Side chain swaps in a minibinder against a YPEB domain protein

The target was a peptidase propeptide and YPEB domain-containing protein from Gammaproteobacteria, possibly just one domain of it.

Target sequence: MIRKALTIFTLLFLFQAPNALAHGGGHGPIDEGQARALAADVTHQFADSDPGLGFGTLAASWKEIDPEAVKMHVKGAGYYIVSLENKTEGKTLYILMSATGSVFDANFTGEFPKVK

Starting binder: SPMQAYQDLSKEQFRKLMQFELAMSNRSIRRMRRMLLRVEEEGLSDGEAEAALAEVAAGFSAEERQAFDEFMQALQ

All structures and outcomes here were predicted by a model, not measured, and real binding may differ.

Given the binder swaps M3→E, A49→S and F71→D, the model expected weaker binding than for the starting design, which remained the reference, the best design so far. M3, in the first helix, had packed on the target's L53 and F104, and F71, in the fifth, on its I8 and F9. The acidic replacements only grazed the target. Putting charges against greasy surfaces probably cost more than S49 gained from a new hydrogen bond to the target's R3.

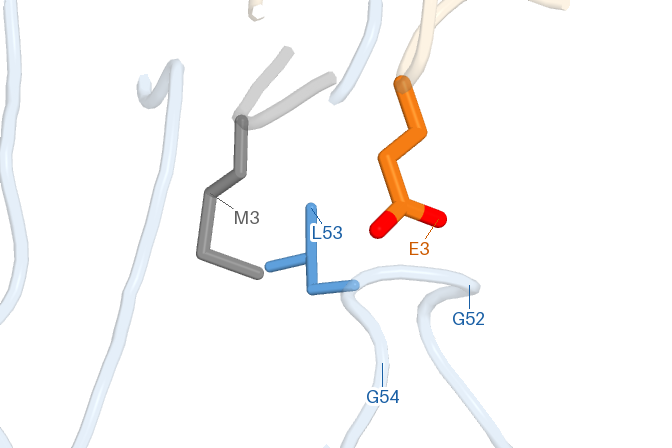
M3→E near target G52, L53 and G54, with the old binder laid onto the new pose, the old side chain gray, the new one orange and target residues blue. These views use one predicted model apiece and draw its polar contacts as dashes; the discussion ignores those that don't recur across predictions.

Following E40→H and L44→Y, the binder was predicted to bind about as tightly as the reference, which was kept. E40 had only brushed the target's L14, and histidine found no steady partner. Loop position 44 held the target's R3 through a backbone hydrogen bond, which tyrosine could make as well as leucine.

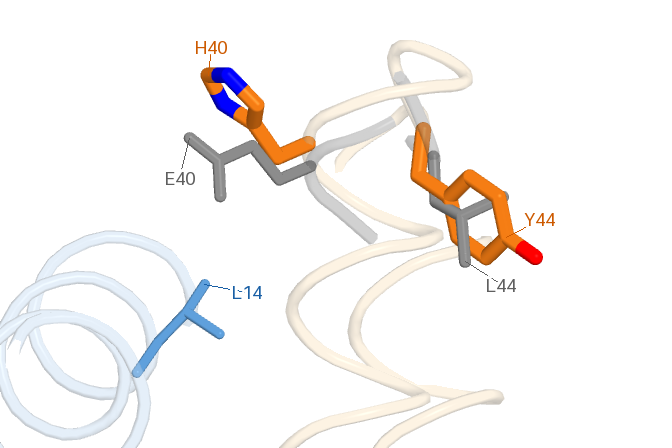
L44→Y and E40→H, with target L14.

Our model suggested that L9→Y with L53→Q greatly hindered recognition of the target, and both were dropped. In the loop after the first helix, Y9 kept leucine's contacts with target I8 and K114. In the fourth helix, polar Q53 all but lost leucine's packing on target F9. That made it the likelier culprit, though neither swap was tested alone.

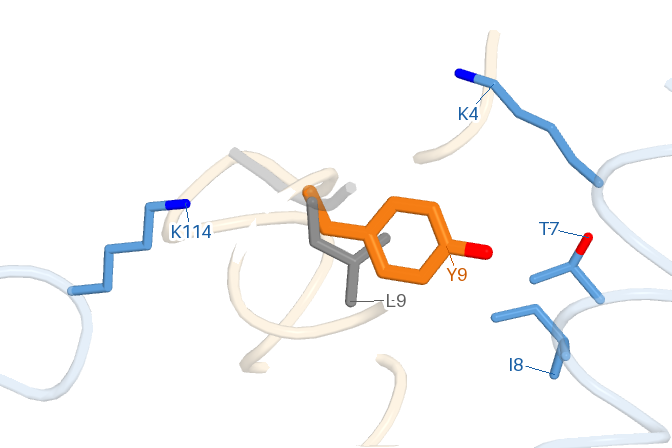
L9→Y beside target K4, T7, I8 and K114.

Given E21→D, L22→A and I29→V, the model expected improved binding, and this design became the reference. In the second helix, the shorter D21 gave up packing on target F13, kept its hydrogen bond to T100, and added hydrogen bonds to the target's H27. V29 covered target F13 and H27 as isoleucine had, and position 22 had no steady contact either way. The new bonds offered a plausible explanation, but the credit belonged to the set.

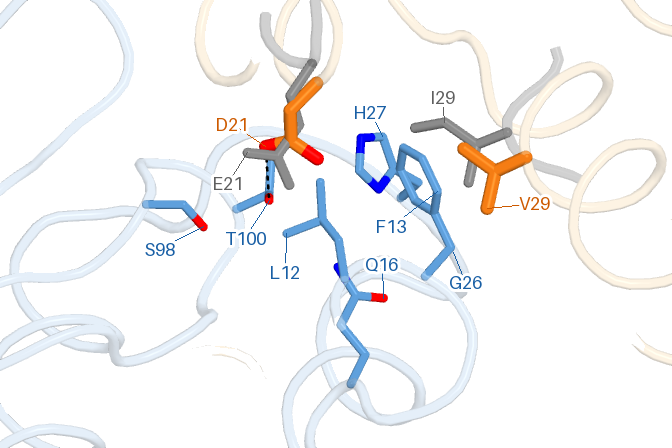
E21→D and I29→V among target L12, F13, H27 and T100.

Following Y6→V and F14→W, the binder was predicted to bind less tightly, so the reference stood. Y6, in the first helix, had reached the target's L96, F104, D105 and K114, whereas little valine kept only F104 and picked up L11. W14, in the second helix, extended phenylalanine's contacts to target Y79 and L96. But binder Q7 and L9 lost their backbone hydrogen bonds to target K114, suggesting that this stretch sat less well.

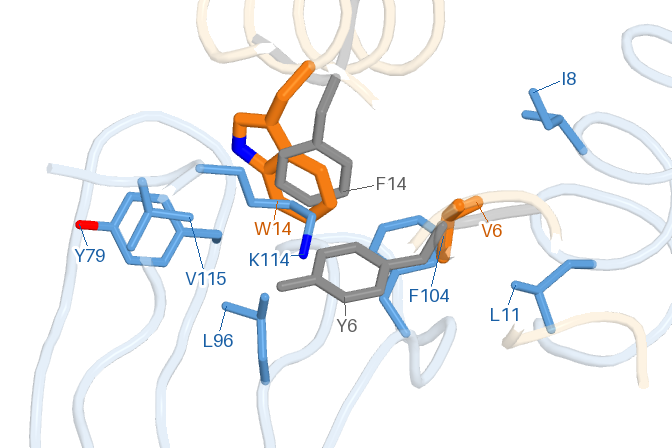
Y6→V and F14→W among target L11, Y79, L96, F104 and K114.

Our model suggested that L36→F, L37→F and A49→P together hindered recognition, and they were set aside. In the third helix, F36 traded target L14 for T10, while F37 stayed on L14. Proline, which lacks a backbone NH, may have disturbed the fourth helix. Consistent with that, nearby binder L44 lost its hydrogen bond to target R3, and D46 slipped off target I2.

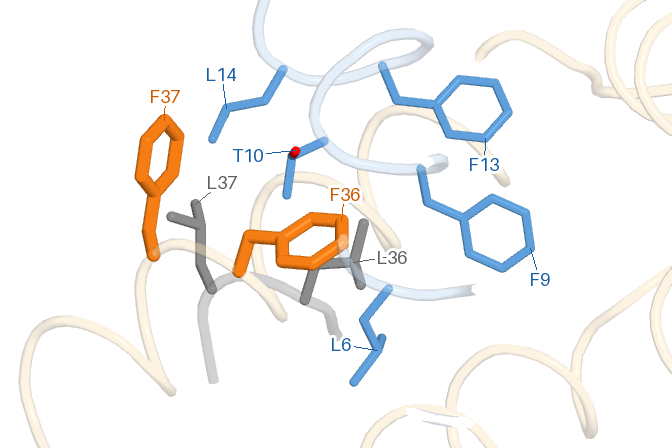
L36→F and L37→F against target L6, F9, T10 and L14.

Given L36→A and L75→I, the model expected greatly diminished binding, and neither was kept. L36 had lain across the target's L6, F9 and L14, but alanine scarcely reached its T10. In the fifth helix, I75 held target A5 while losing K4 and I8. Both swaps thinned the nonpolar cover on the target's N-terminal helix, which probably explained the drop.

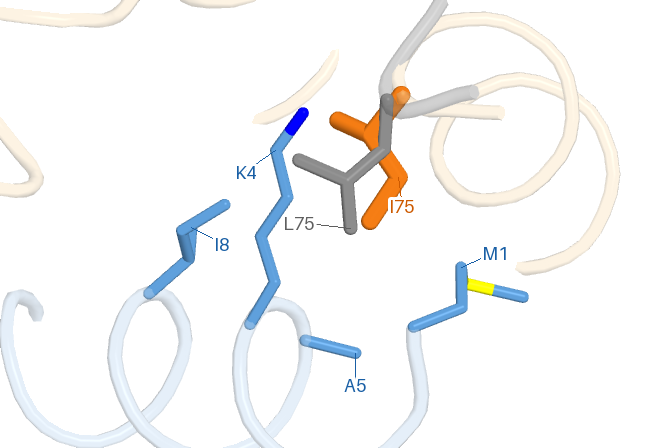
L75→I beside target M1, K4, A5 and I8.

Following L17→V and L36→E, the binder was predicted to bind far less tightly, leaving the reference in place. V17, in the second helix, still touched target I8 and L12. E36 hydrogen-bonded to target T10 and lay against F9 and F13, but lost L6 and L14. That bond was probably poor payment for bringing a charge into such an oily patch.

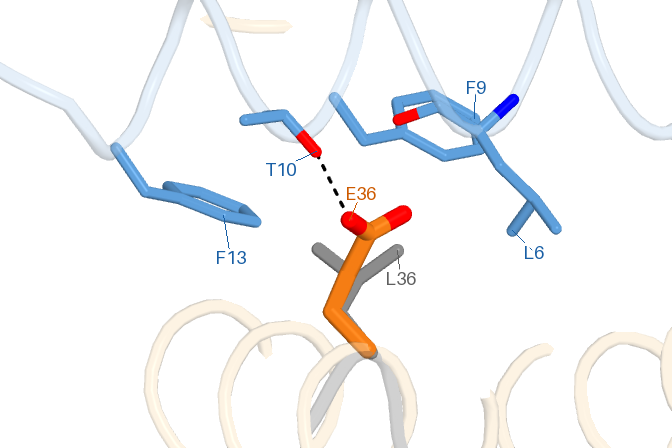
L36→E near target L6, F9, T10 and F13, with the old binder laid onto the new pose.

Our model suggested that S1→D with V29→R hindered recognition, and the pair was discarded. D1 merely skimmed target T7 where serine had had no steady contact. In the third helix, R29 left valine's place on target F13 and H27 to hydrogen-bond with T100. Binder D21 also lost its bonds to H27, so the long, charged side chain may have unsettled that corner.

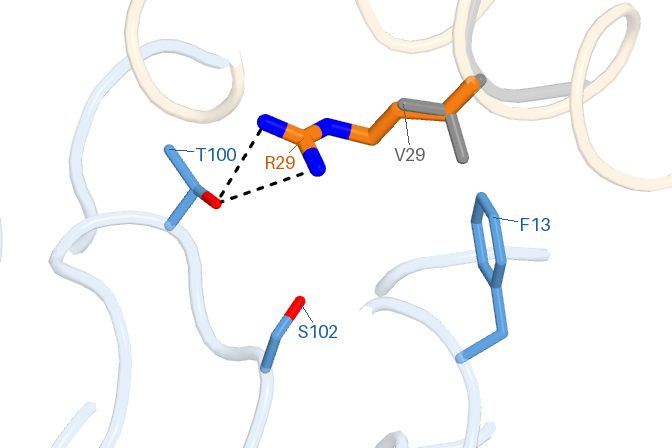
V29→R near target F13, T100 and S102, with the old binder laid onto the new pose.

Given L37→R alone, the model expected diminished binding, so leucine stayed. It had packed on the target's L14, and arginine made no lasting contact. Binder F20, M24 and R33 also lost interactions with target F13, suggesting that this leucine helped seat its neighbors.

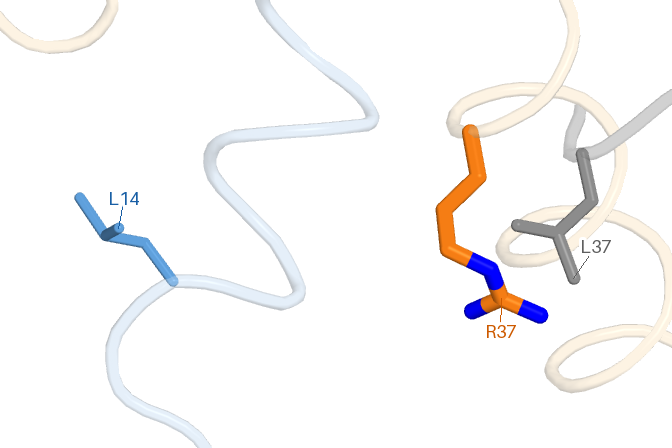
L37→R beside target L14.

Following M3→Q, Y6→R and M24→H, the binder was predicted to bind far less tightly, and the reference held. Q3 left target L53 and F104 for G54, and R6 exchanged all of tyrosine's partners for target L53. H24, in a loop, stayed on target F13, though binder D21 lost its bonds to H27. Polar side chains seemed poor substitutes on the target's F104 face, but no one swap could be blamed.

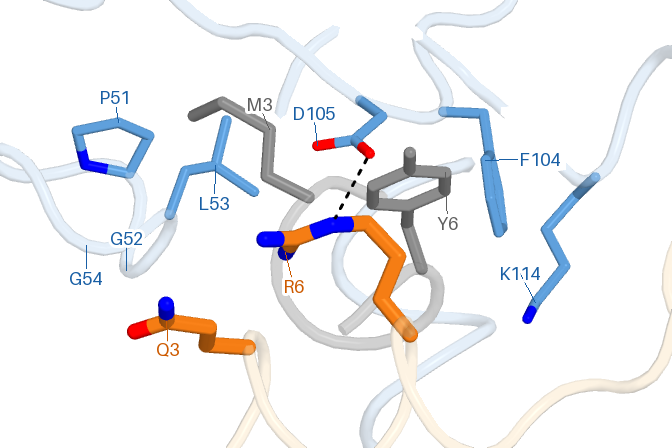
Y6→R and M3→Q near target L53, G54, F104, D105 and K114.

Our model suggested that M3→F with D8→Y left recognition about the same, so neither was adopted. F3 preserved methionine's packing on target L53 and F104 and added V103, while position 8 only grazed target K4 before and after. Position 3 apparently had room for a ring, with no clear benefit.

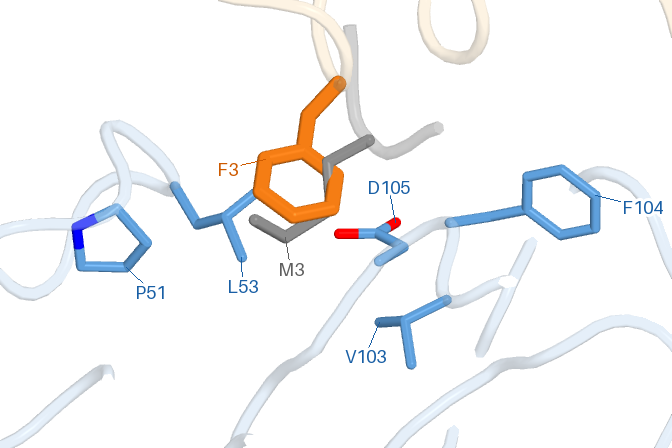
M3→F against target L53, V103 and F104.

Given L37→A and L75→Y, the model expected weaker binding, and the reference was retained. Y75 kept leucine's contacts with target K4, A5 and I8 and added M1. Alanine, however, fell short of target L14, and binder R33 lost its packing there too. The echo of L37→R pointed toward position 37, without clearing the tyrosine.

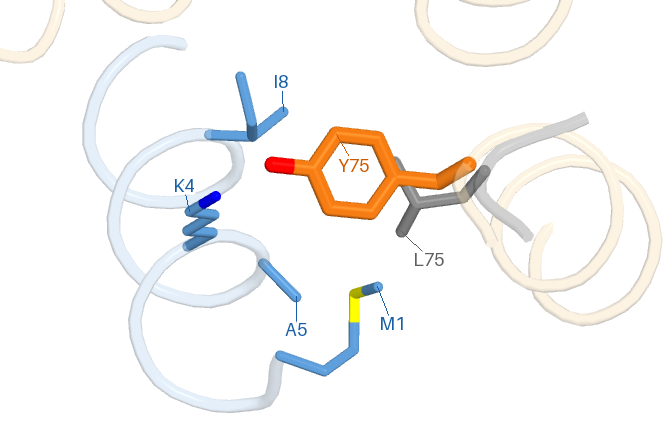
L75→Y against target M1, K4, A5 and I8.

Following K11→I, the binder was predicted to bind about as tightly as the reference, and lysine was kept. At the start of the second helix, isoleucine still packed on target K114 but gave up lysine's packing and hydrogen bond with K116. Those contacts at the target's very tip seemed to matter little.

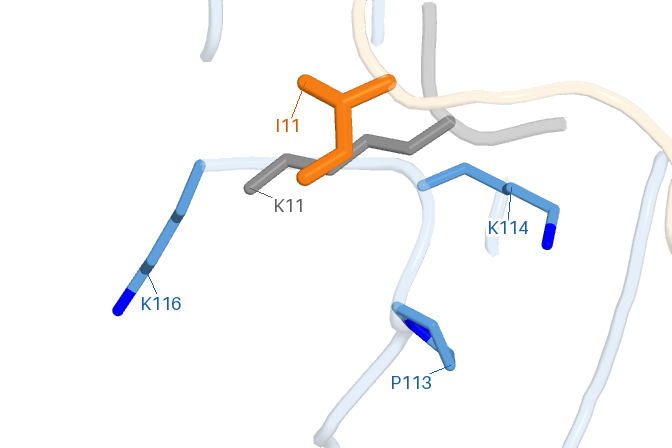
K11→I near target P113, K114 and K116.

Our model suggested that V29→Q greatly hindered recognition, so valine stayed. Glutamine still touched target F13 but lost H27, while binder D21 lost its backbone bond to H27 and F20 came off F13. As a lone swap, this was good evidence that the site preferred a compact nonpolar side chain to a longer polar one.

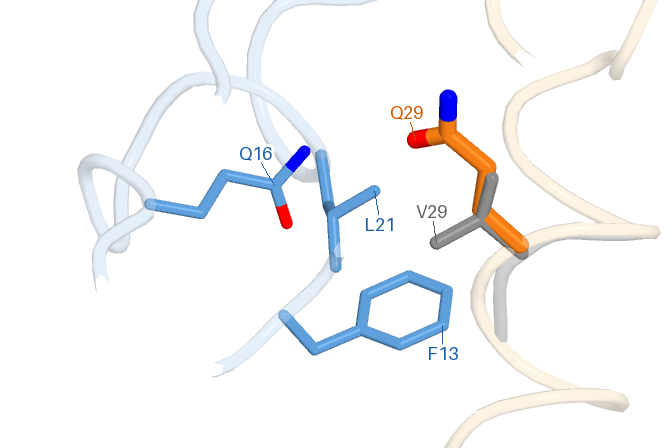
V29→Q near target F13, Q16 and L21, with the old binder laid onto the new pose.

Given R33→K, the model expected essentially unaltered binding, and the reference did not change. In the third helix, lysine kept the packing on target F13 and L14 but lost arginine's hydrogen bonds to Q16 and the F13 backbone. The hydrocarbon stem that both residues share was probably the useful part.

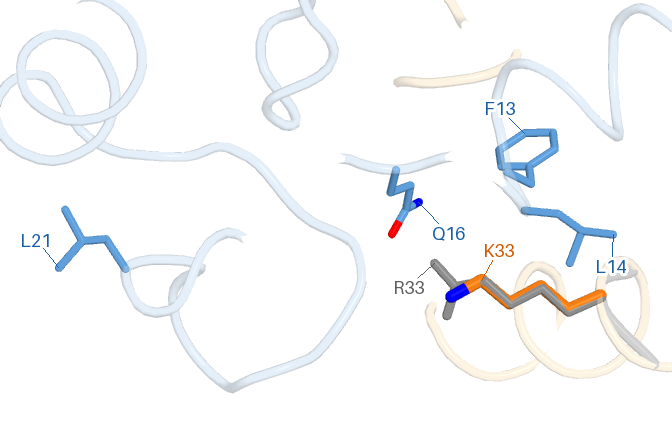
R33→K beside target F13, L14 and Q16.

Following M3→L and Q13→E, the binder was predicted to bind more tightly, and it became the reference. L3 kept target L53 but let go of F104. E13, in the second helix, came just within reach of target K4, perhaps adding some charge attraction, and binder P2 and A5 gained packing on target T7 and I8. These modest shifts did not clearly explain the gain or show which swap earned it.

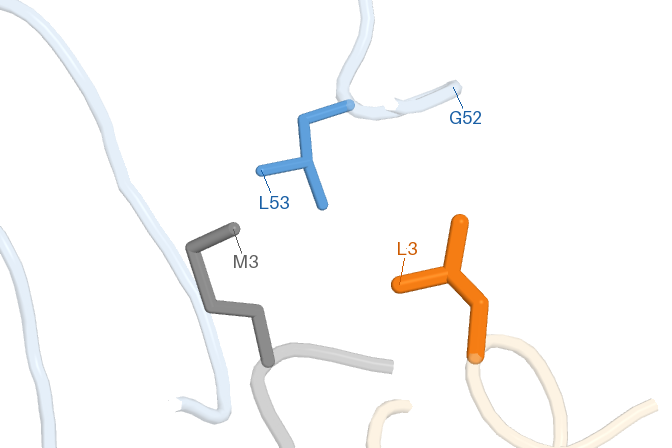
M3→L beside target G52 and L53, with the old binder laid onto the new pose.

Our model suggested that F14→N, V29→I and L75→E greatly hindered recognition, and none was carried forward. N14 kept target K114 but lost phenylalanine's packing on F104 and V115. E75 kept target K4 but lost M1 and A5. Since I29 matched valine's contacts, the polar replacements of large nonpolar residues were the likelier causes.

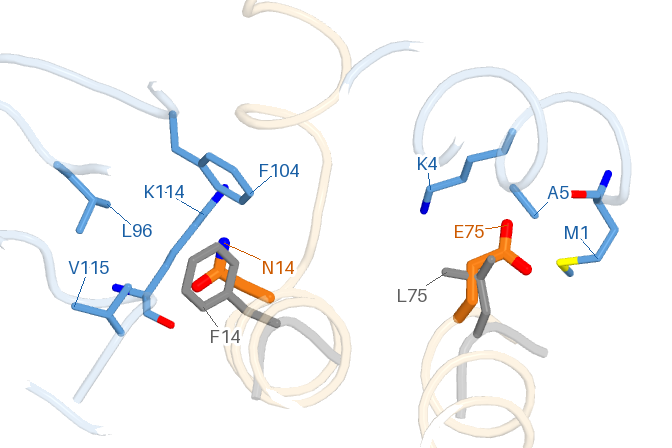
F14→N and L75→E, with target M1, K4, A5, F104, K114 and V115.

Given M18→I, the model expected improved binding, and this became the reference. In the second helix, isoleucine kept methionine's contacts with target G78 and F104 and exchanged the polar S98 for the aromatic Y79. A stiffer, branched side chain may have fitted these strands better. Binder L3 also gained packing on target F46.

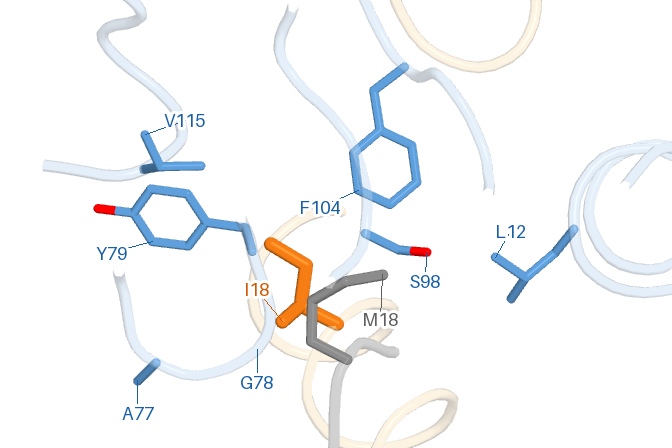
M18→I among target G78, Y79, S98 and F104.

The best design carried M3→L, Q13→E, M18→I, E21→D, L22→A and I29→V. It was predicted to bind far better than the start, and the model was confident in its interface.

Final binder: SPLQAYQDLSKEEFRKLIQFDAAMSNRSVRRMRRMLLRVEEEGLSDGEAEAALAEVAAGFSAEERQAFDEFMQALQ

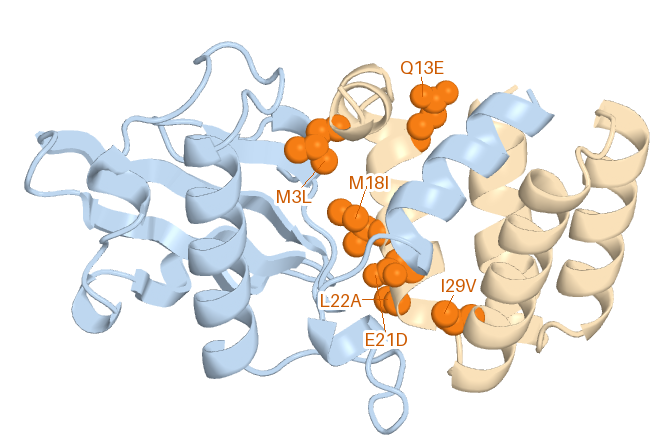
The final complex, with the target pale blue, the binder pale orange and side chains that differ from the start as orange spheres.

Above all, the predictions favored nonpolar cover for the target's N-terminal helix, especially L6, I8, F9, F13 and L14. Binder L36, L37, L53, F71 and L75 supplied much of it, along with a compact, branched residue at 29. On the target's other patch, around Y79, L96 and F104, they favored aromatic residues at binder positions 6 and 14 and isoleucine at 18, with a nonpolar residue at 3 against target L53. The favored designs also paired binder D21 with target H27 and T100, and kept backbone hydrogen bonds to target R3 and K114.

Binder positions 8, 11, 33, 40 and 44 tolerated the swaps tried. The predictions argued against charged or polar side chains at the greasy positions, even when these made a new hydrogen bond, and against shrinking L36 or L37 to alanine. The firmest evidence came from the lone swaps at 18, 29 and 37, while the other preferences were inferred from swaps made in groups.